The target is a bacterial protein annotated as containing the DNA-binding domain of a methylated-DNA-[protein]-cysteine S-methyltransferase. Its binding site combines short helical stretches with loops and displays several arginines among aromatic and aliphatic side chains.

Target sequence: MRSDPFRTRVLAIVRAVPRGRLVTYGQVALLAGKRHGAREVGWIAHAGGEGIPWQRVVNRFGGLAAGFTGGREGHRMALRREGVRVGVDDRVDLGRYLWWPDARTRRRLGLGPGTNVCWEGNL

Starting minibinder, 85 residues: SEEEEKKAEEKLEKLIELVKTEGVPESEIEKEARKLAKYLLRRFGSVKAVMRAYAKIGAKAEKSKKEAEAADYLETAIYEVGMEQ

The predicted pose of the binder on its target:
């Protein structure tokens, strides 16, 4: 059985997300090298993995995963334990929590360089 | 603003219709997604602000597989355009 480089990069990226910060499935897919690969990241998340902080991955609306351990309630509790505010509609504010890796983290993960000029709300 | 969000909704519907149209090349869909992404980044100022706004708009609009596909193109474009700036 051959290792899947995409899966390996996805797991490394999710593991790098800081406690209390979030990424989306589509963002992880792009960082791991698959444009439009959000569904594939979702399949990897469904398969799970020991010690992978999947609670830090949400959909593009900030929505929680029904397939998380304990359903959306389990996902909500995991996020609240990390200090993430979860709204009454079971969504999180991406404008507050969305994380993009800095240059040092990208180098450690073997990812290409990028600019984060637009991430912080200043142009 | 509510007016900027409404205008964004209209542009998103245009992208959705493109995705629903048989025979449209992926490159054309990507081109339109990038145009919308540039518009959104200019109006909202950052990827974080765009994603916050999209979460409000997209939750109402994303009712089918084709709408989700359009959203995938747009999200990728937002990140790519944001990285270029």

All structures here were computer models, and the effects on binding were predicted from them rather than measured.

The binder initially docked mainly through helices 3 and 4. Helix 3 lay against target R60, F61 and the stretch from D93 to L98, while helix 4 reached target T24, L30, R35, H36, R60 and W100. Each mutant was built on and compared with the template, meaning the best design so far. Mutations always refer to the binder.

The first mutant combined S46Q, K48Y and D72G, and the predicted effect was negative. Loop residue 46 only grazed the target in either form. In helix 3, Y48 kept the lysine's contact with target G95 and reached N122, but let go of L98 and W119. In helix 4, G72 lost the salt bridge to target R60. Glycine also tends to destabilize helices, which may have added to the cost.

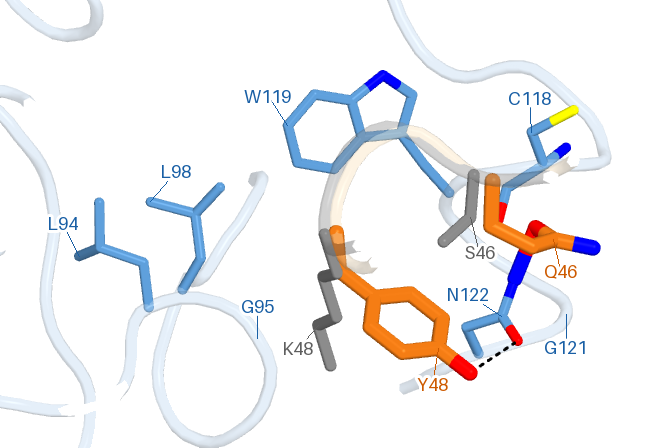
K48Y and S46Q with target G95, L98, W119 and N122, showing old side chains in gray, new ones in orange and target residues in blue. The close-ups each come from a single predicted structure, whose polar contacts are dashed; the text counts only contacts that most of the models share.

K65D, Y79L and M83E, all in helix 4, had a negative predicted effect. Position 65 made no lasting contact either way. L79 still rested against target Q27, L30, W100 and W119, but without a hydroxyl it could not hydrogen-bond to target T24. E83 stayed on target W100 and added a salt bridge to R106, which apparently did not cover the losses.

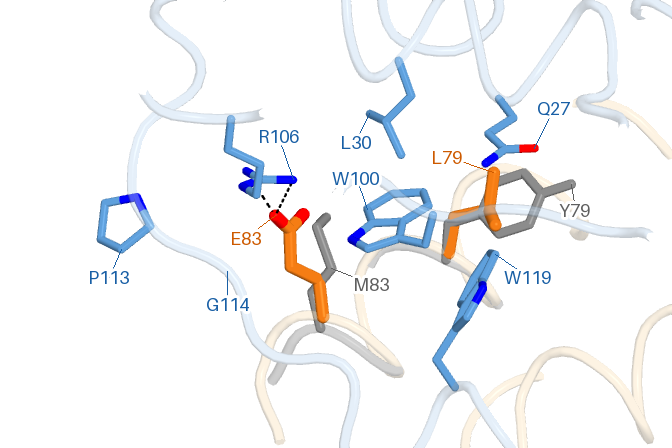
Y79L and M83E with target Q27, L30, W100, R106 and W119.

With E62Y, Y73F and E75D, the predicted effect was strongly negative. Y62, in the loop before helix 4, kept touching target F61 but gave up the salt bridge to R60. F73 lay against target H36 as the tyrosine had. D75 still paired with target R60 but lost the hydrogen bond to T24, plausibly because aspartate is one carbon shorter than glutamate.

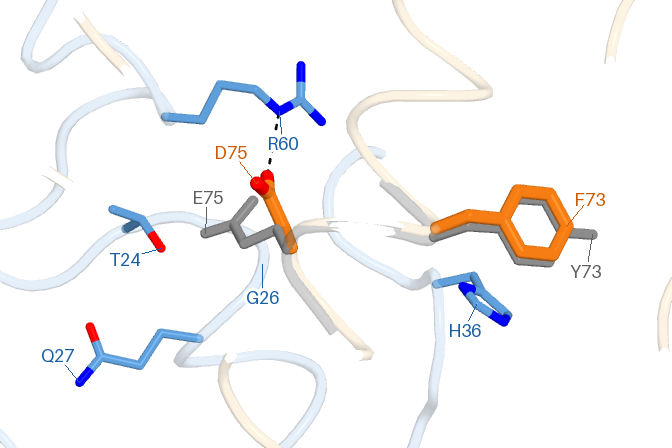
E75D and Y73F with target T24, H36 and R60.

E30S, K48R and E80K together were neutral in the prediction. Binder positions 30, in helix 2, and 80, in helix 4, both lost their salt bridges to target R35, and S30 also lost a hydrogen bond to H36. R48 remained near the like-charged target R21 but gained a hydrogen bond to the L98 backbone. Either the R35 bridges were worth little or that gain offset them. The template stayed unchanged.

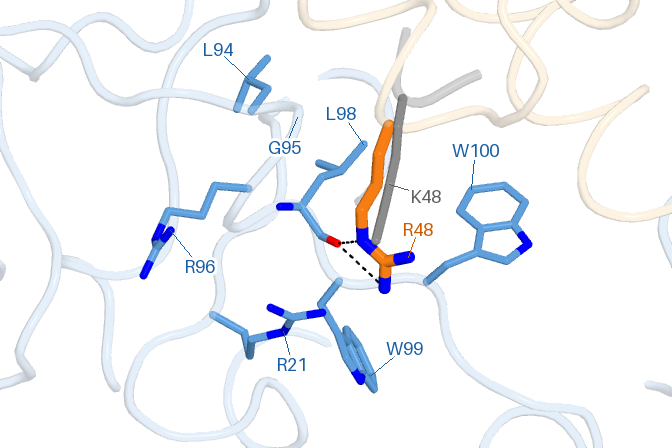
K48R with target R21, G95 and L98.

The helix 3 set K48F, R52E and Y54L also came out neutral. F48 removed the charge near target R21 and settled against L98, W99, W100 and E120. E52 swapped a salt bridge with target D93 for one with R91 and hydrogen-bonded to the L94 backbone, though it now had D93 as a like-charged neighbour. L54 lost the tyrosine's contacts with target R60 and F61. Gains and losses may have cancelled, and the set was not kept.

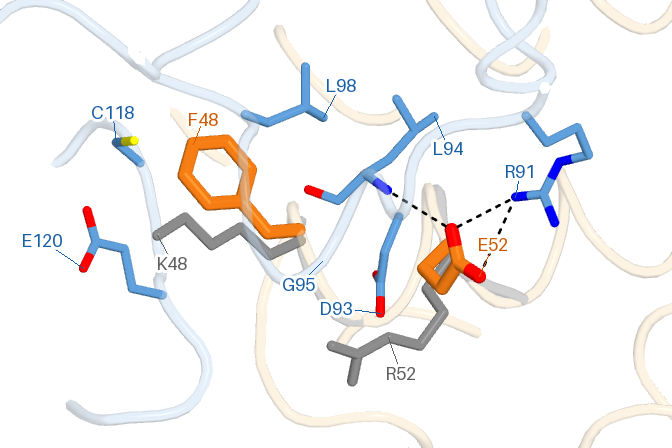
K48F and R52E with target R91, D93, L94, L98 and E120.

For E30S, E62T and A68P, the prediction was strongly negative. The binder shifted, and none of these positions held a stable contact, so the salt bridges from 30 to target R35 and from 62 to target R60 disappeared. Since E30S had appeared in a neutral mutant, the likelier culprits were the loss of E62 and the proline in helix 4, which removed a backbone NH.

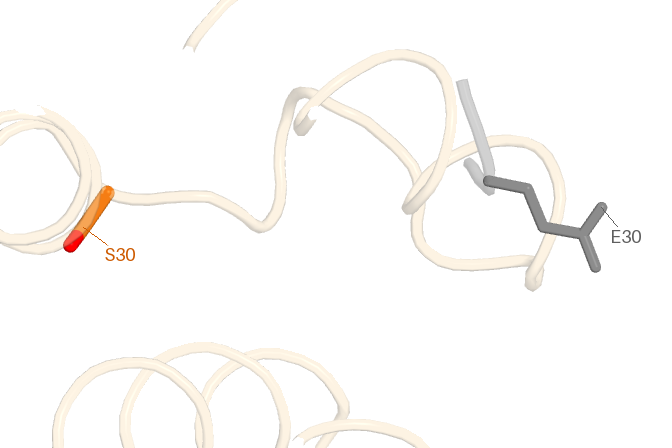
E30S, with the old binder laid onto the new pose and no target residue near enough to draw.

A71Q, E75T and E80F in helix 4 gave a large negative predicted effect. The pose moved, and Q71 only brushed target R60 and F61. The short, branched T75 touched target R60 but formed neither the salt bridge to it nor the hydrogen bond to T24. F80 lay against target R35 and W119, with no charge to pair with the arginine.

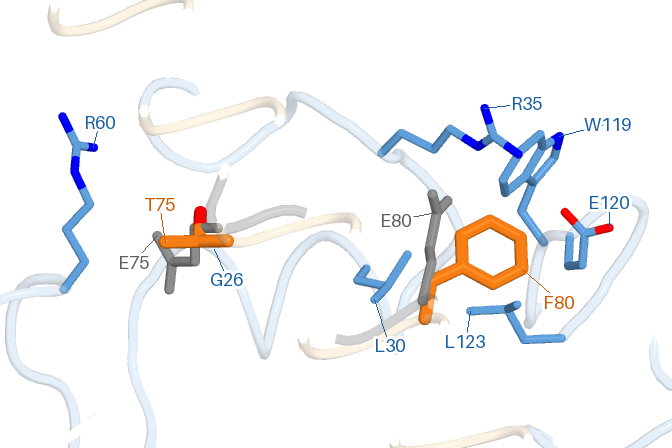
E80F and E75T with target L30, R35, R60 and W119.

Next came K48Q, A68W and G82A, whose predicted effect was positive. Q48 kept its contacts with target G95 and L98, hydrogen-bonded to the L98 backbone and removed the positive charge near R21. W68 spread over target A38, R39 and R60, where alanine had hardly reached. A82 had no persistent contact, though alanine suits a helix better than glycine. Binder D72 also gained a hydrogen bond to target H36, while V47 lost its backbone bond to target C118. All three mutations entered the template.

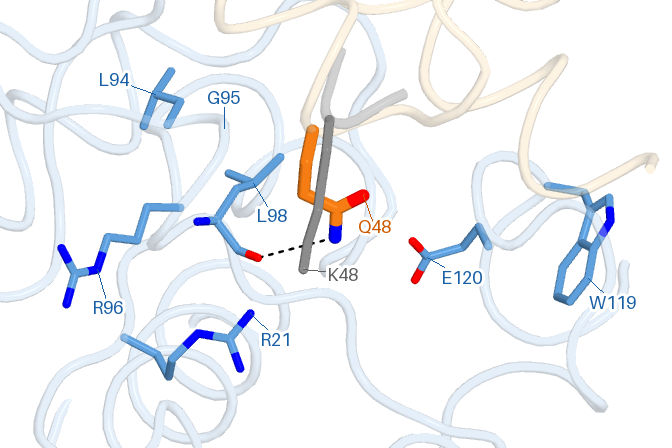
K48Q with target R21, G95 and L98.

Adding E30H and A55F had a negative predicted effect. H30 lost the salt bridge to target R35. In helix 3, A55 had touched target F61 and hydrogen-bonded through its backbone to R91. F55 contacted both residues but lacked that bond, suggesting that the extra bulk disturbed a close fit.

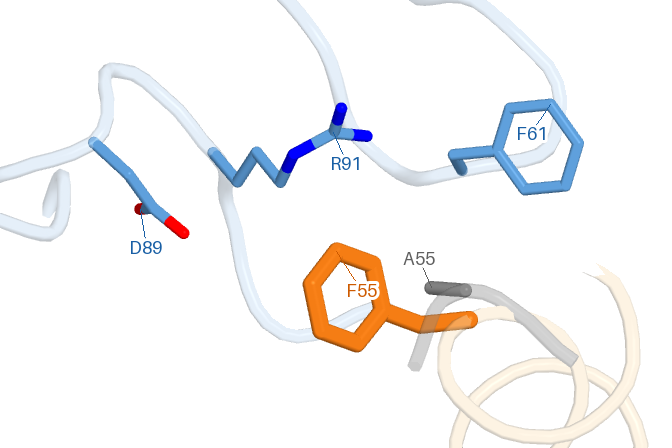
A55F with target F61, D89 and R91.

The pair A55L and E80R was predicted to be strongly negative. Like phenylalanine, L55 touched target F61 and R91 without the backbone hydrogen bond. R80 remained against target L30 and R35, turning a salt bridge into a meeting of like charges. Binder D72 and T76 also lost their packing against target H36. Lysine at 80 had been tolerated in other company, so charge reversal alone was an incomplete explanation.

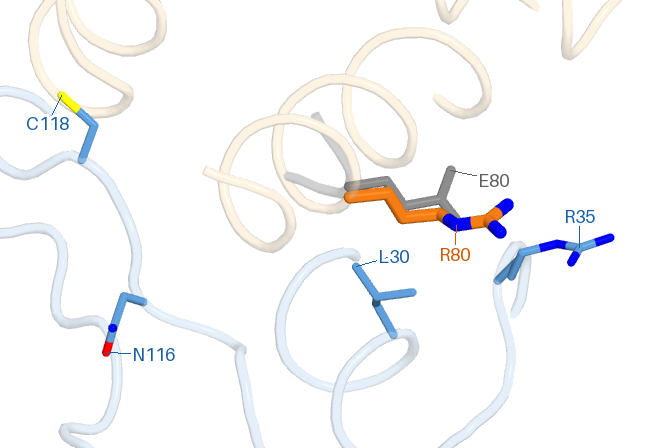
E80R with target L30 and R35.

A large negative predicted effect followed R52M and D72N. M52 still lay on target G95 but could not form a salt bridge with D93. N72 replaced the salt bridge to target R60 with a hydrogen bond and lost its hold on H36. Both mutations neutralized a charge that had a partner, and their costs could not be separated.

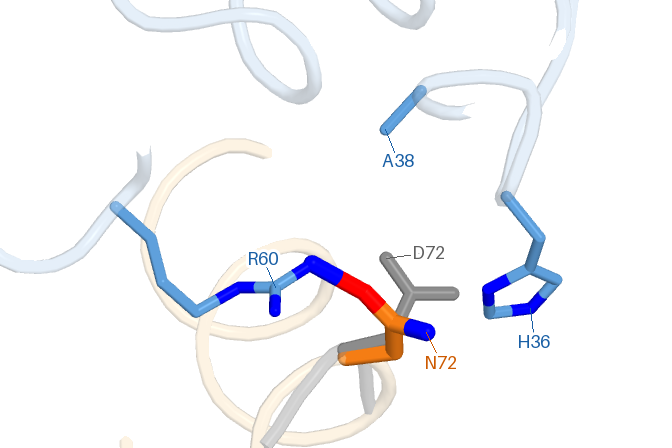
D72N with target H36, A38 and R60.

Y79L and M83E returned, this time on the newer template and without K65D, and the predicted effect was strongly negative. L79 again lost the hydrogen bond to target T24. E83 bonded to target R106 and T115 and stayed on W100, but left L30, while binder D72 lost its hydrogen bond to target H36. The new polar contacts seemed a poor exchange for what tyrosine and methionine had supplied.

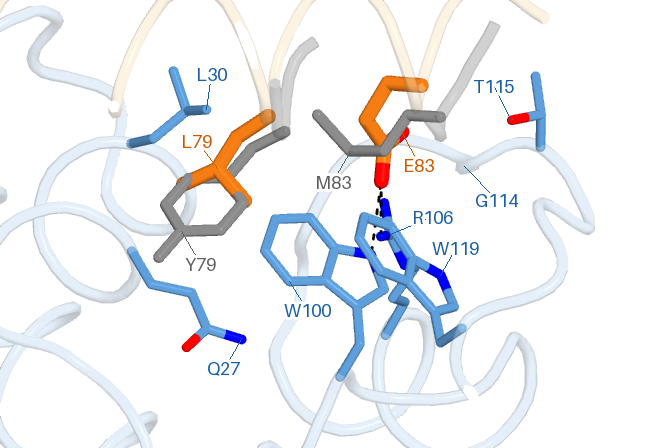
M83E and Y79L with target L30, W100, R106 and T115.

The prediction for E30D, E75Q and E80M was strongly negative. D30 preserved the salt bridge to target R35, whereas M80 gave it up and lay against L30, W119 and L123. Q75 lost its bonds to target T24 and R60, despite being about the size of glutamate. The pose shifted, and binder Q48 no longer packed against target G95 and L98.

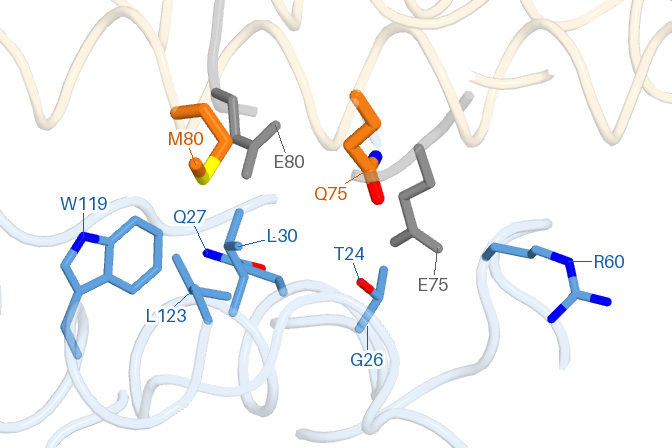
E80M and E75Q with target T24, L30, R60, W119 and L123.

A53L, A59P and W68A produced a positive predicted effect. In helix 3, L53 had no regular target contact, and P59 rested on target F61, which the alanine had only skimmed in this template. Proline's nonpolar ring can sit well against an aromatic one. Returning to A68 gave up the contacts with target A38 and R39 and most of that with R60, so the tryptophan was apparently dispensable. This mutant became the template.

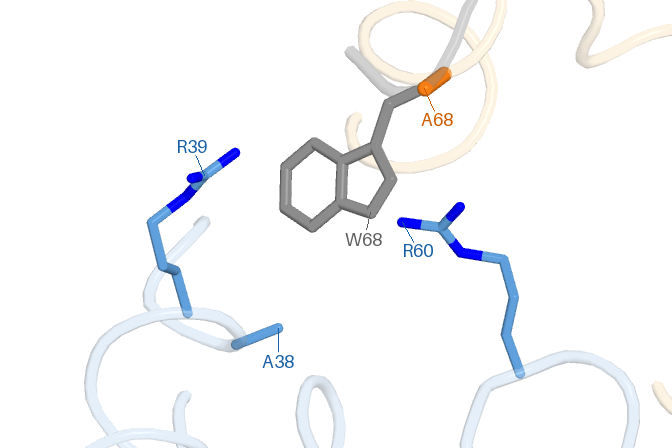
W68A with target A38, R39 and R60.

Y54D, Y79T and M83Y were strongly negative in the prediction. No reliable pose emerged, so only the old contacts could be read. Y54 had covered target R60 and F61, Y79 had bonded to target T24 and touched G26, Q27, L30 and W100, and M83 had rested on the last two. Replacing both tyrosines with small polar residues probably removed too much packing surface.

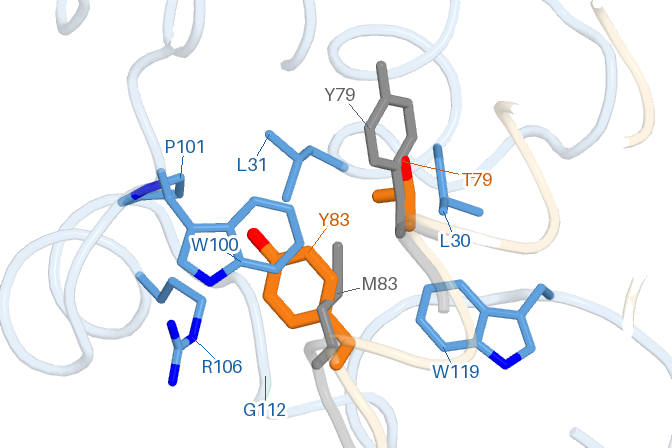
M83Y and Y79T with target L30, L31 and W100.

For R52Y, G58P and E80Q, the predicted effect was large and negative. Again the binder could not be placed with confidence. The mutations removed the charges that had paired with target D93 and R35, and put proline into helix 3 at a position that had only grazed target F61. Helix distortion was possible, although proline one residue later had been accommodated.

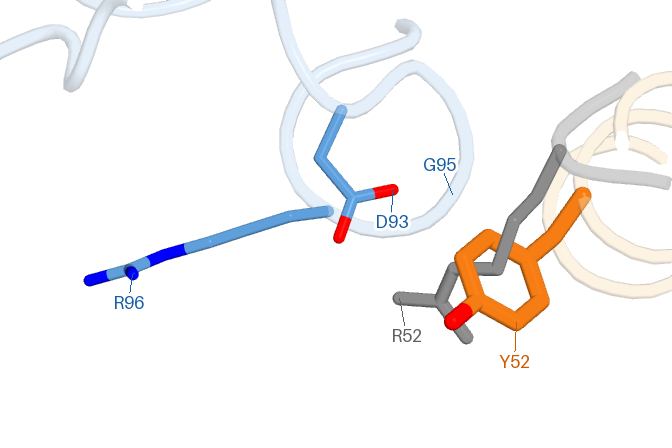
R52Y with target D93, G95 and R96.

Combining A68M, Y73F and E75Q gave a strongly negative prediction. In a shifted pose, M68 reached target F61 and F73 came away from target H36. Q75 touched target R60 but again lost the salt bridge to it and the hydrogen bond to T24. Binder M51 and Y54 also slipped off target R60, so the changes extended to helix 3.

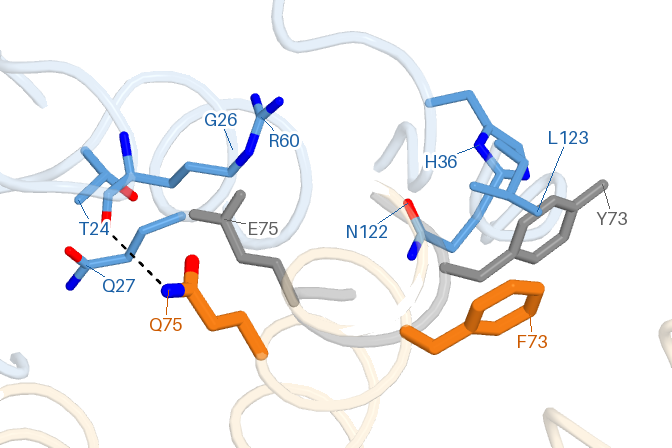
E75Q and Y73F with target T24, H36 and R60.

D72Y with A82S had a strongly negative predicted effect. Y72 lay against target A38, abandoning the aspartate's bonds to H36 and R60, and binder T76 lost target H36 too. S82 kept the contact that A82 by then made with target W100 and added a hydrogen bond to it, so position 72 was the more likely source of the penalty.

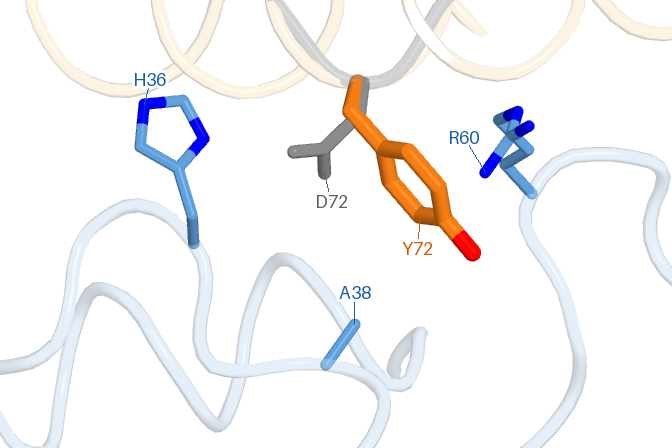
D72Y with target H36, A38 and R60.

E67S and A71L, both in helix 4, had a positive predicted effect. Position 67 had no stable contact before or after, and L71 only brushed target R60 and F61, where alanine had packed against R60. The backbone of binder A68 gained a hydrogen bond to target R60, while D72 and E75 lost their salt bridges to it and M51 lost contact with it. The contacts did not readily explain the improvement. Both mutations were kept.

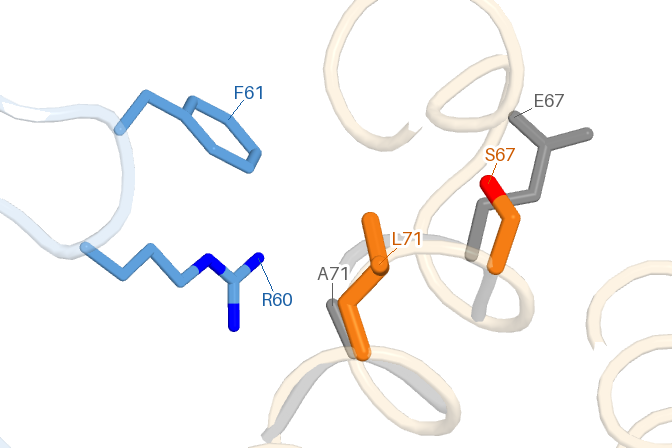
A71L and E67S with target R60 and F61.

That mutant was the best overall, carrying K48Q, A53L, A59P, E67S, A71L and G82A. Its modelled interface was confident, and the predicted effect relative to the start was strongly positive.

Final sequence: SEEEEKKAEEKLEKLIELVKTEGVPESEIEKEARKLAKYLLRRFGSVQAVMRLYAKIGPKAEKSKKSAEALDYLETAIYEVAMEQ

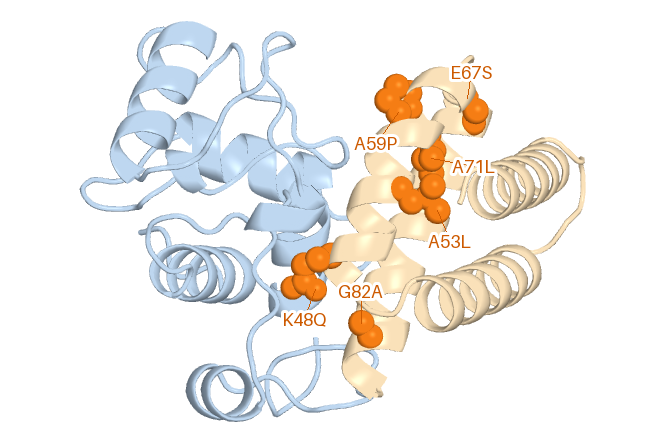
The final complex, with the target in pale blue, the binder in pale orange and side chains that differ from the start as orange spheres.

Because mutations always came in groups, the preferences at individual positions remain inferences. On helix 4, the predictions favor E75 and Y79, both hydrogen-bonded to target T24, with the tyrosine ring and M83 covering target L30 and W100. They also favor D72 and T76 against target H36. Every mutant that replaced 72, 75 or 79 fared worse. Since the best design lacked the salt bridges from 72 and 75 to target R60, the bonds to H36 and T24 look like the more important jobs of those acids.

On helix 3 and the following loop, the predictions favor a neutral hydrogen-bonding Q48 at the target L98 backbone, a nonpolar M51 on target L94 and L98, and R52 opposite target D93, although alternatives at 48 and 52 appeared in neutral mutants. Around target F61 they favor Y54, a small A55, P59 and E62, whose acid also pairs with target R60. Acids at 30 and 80 complement target R35, but one mutant lost both without a net penalty. The changes to avoid, as far as these models go, are bulk at 55, loss of the acid at 62 or 72, even conservative swaps at 75, a smaller residue at 79, and probably proline at 58 or 68.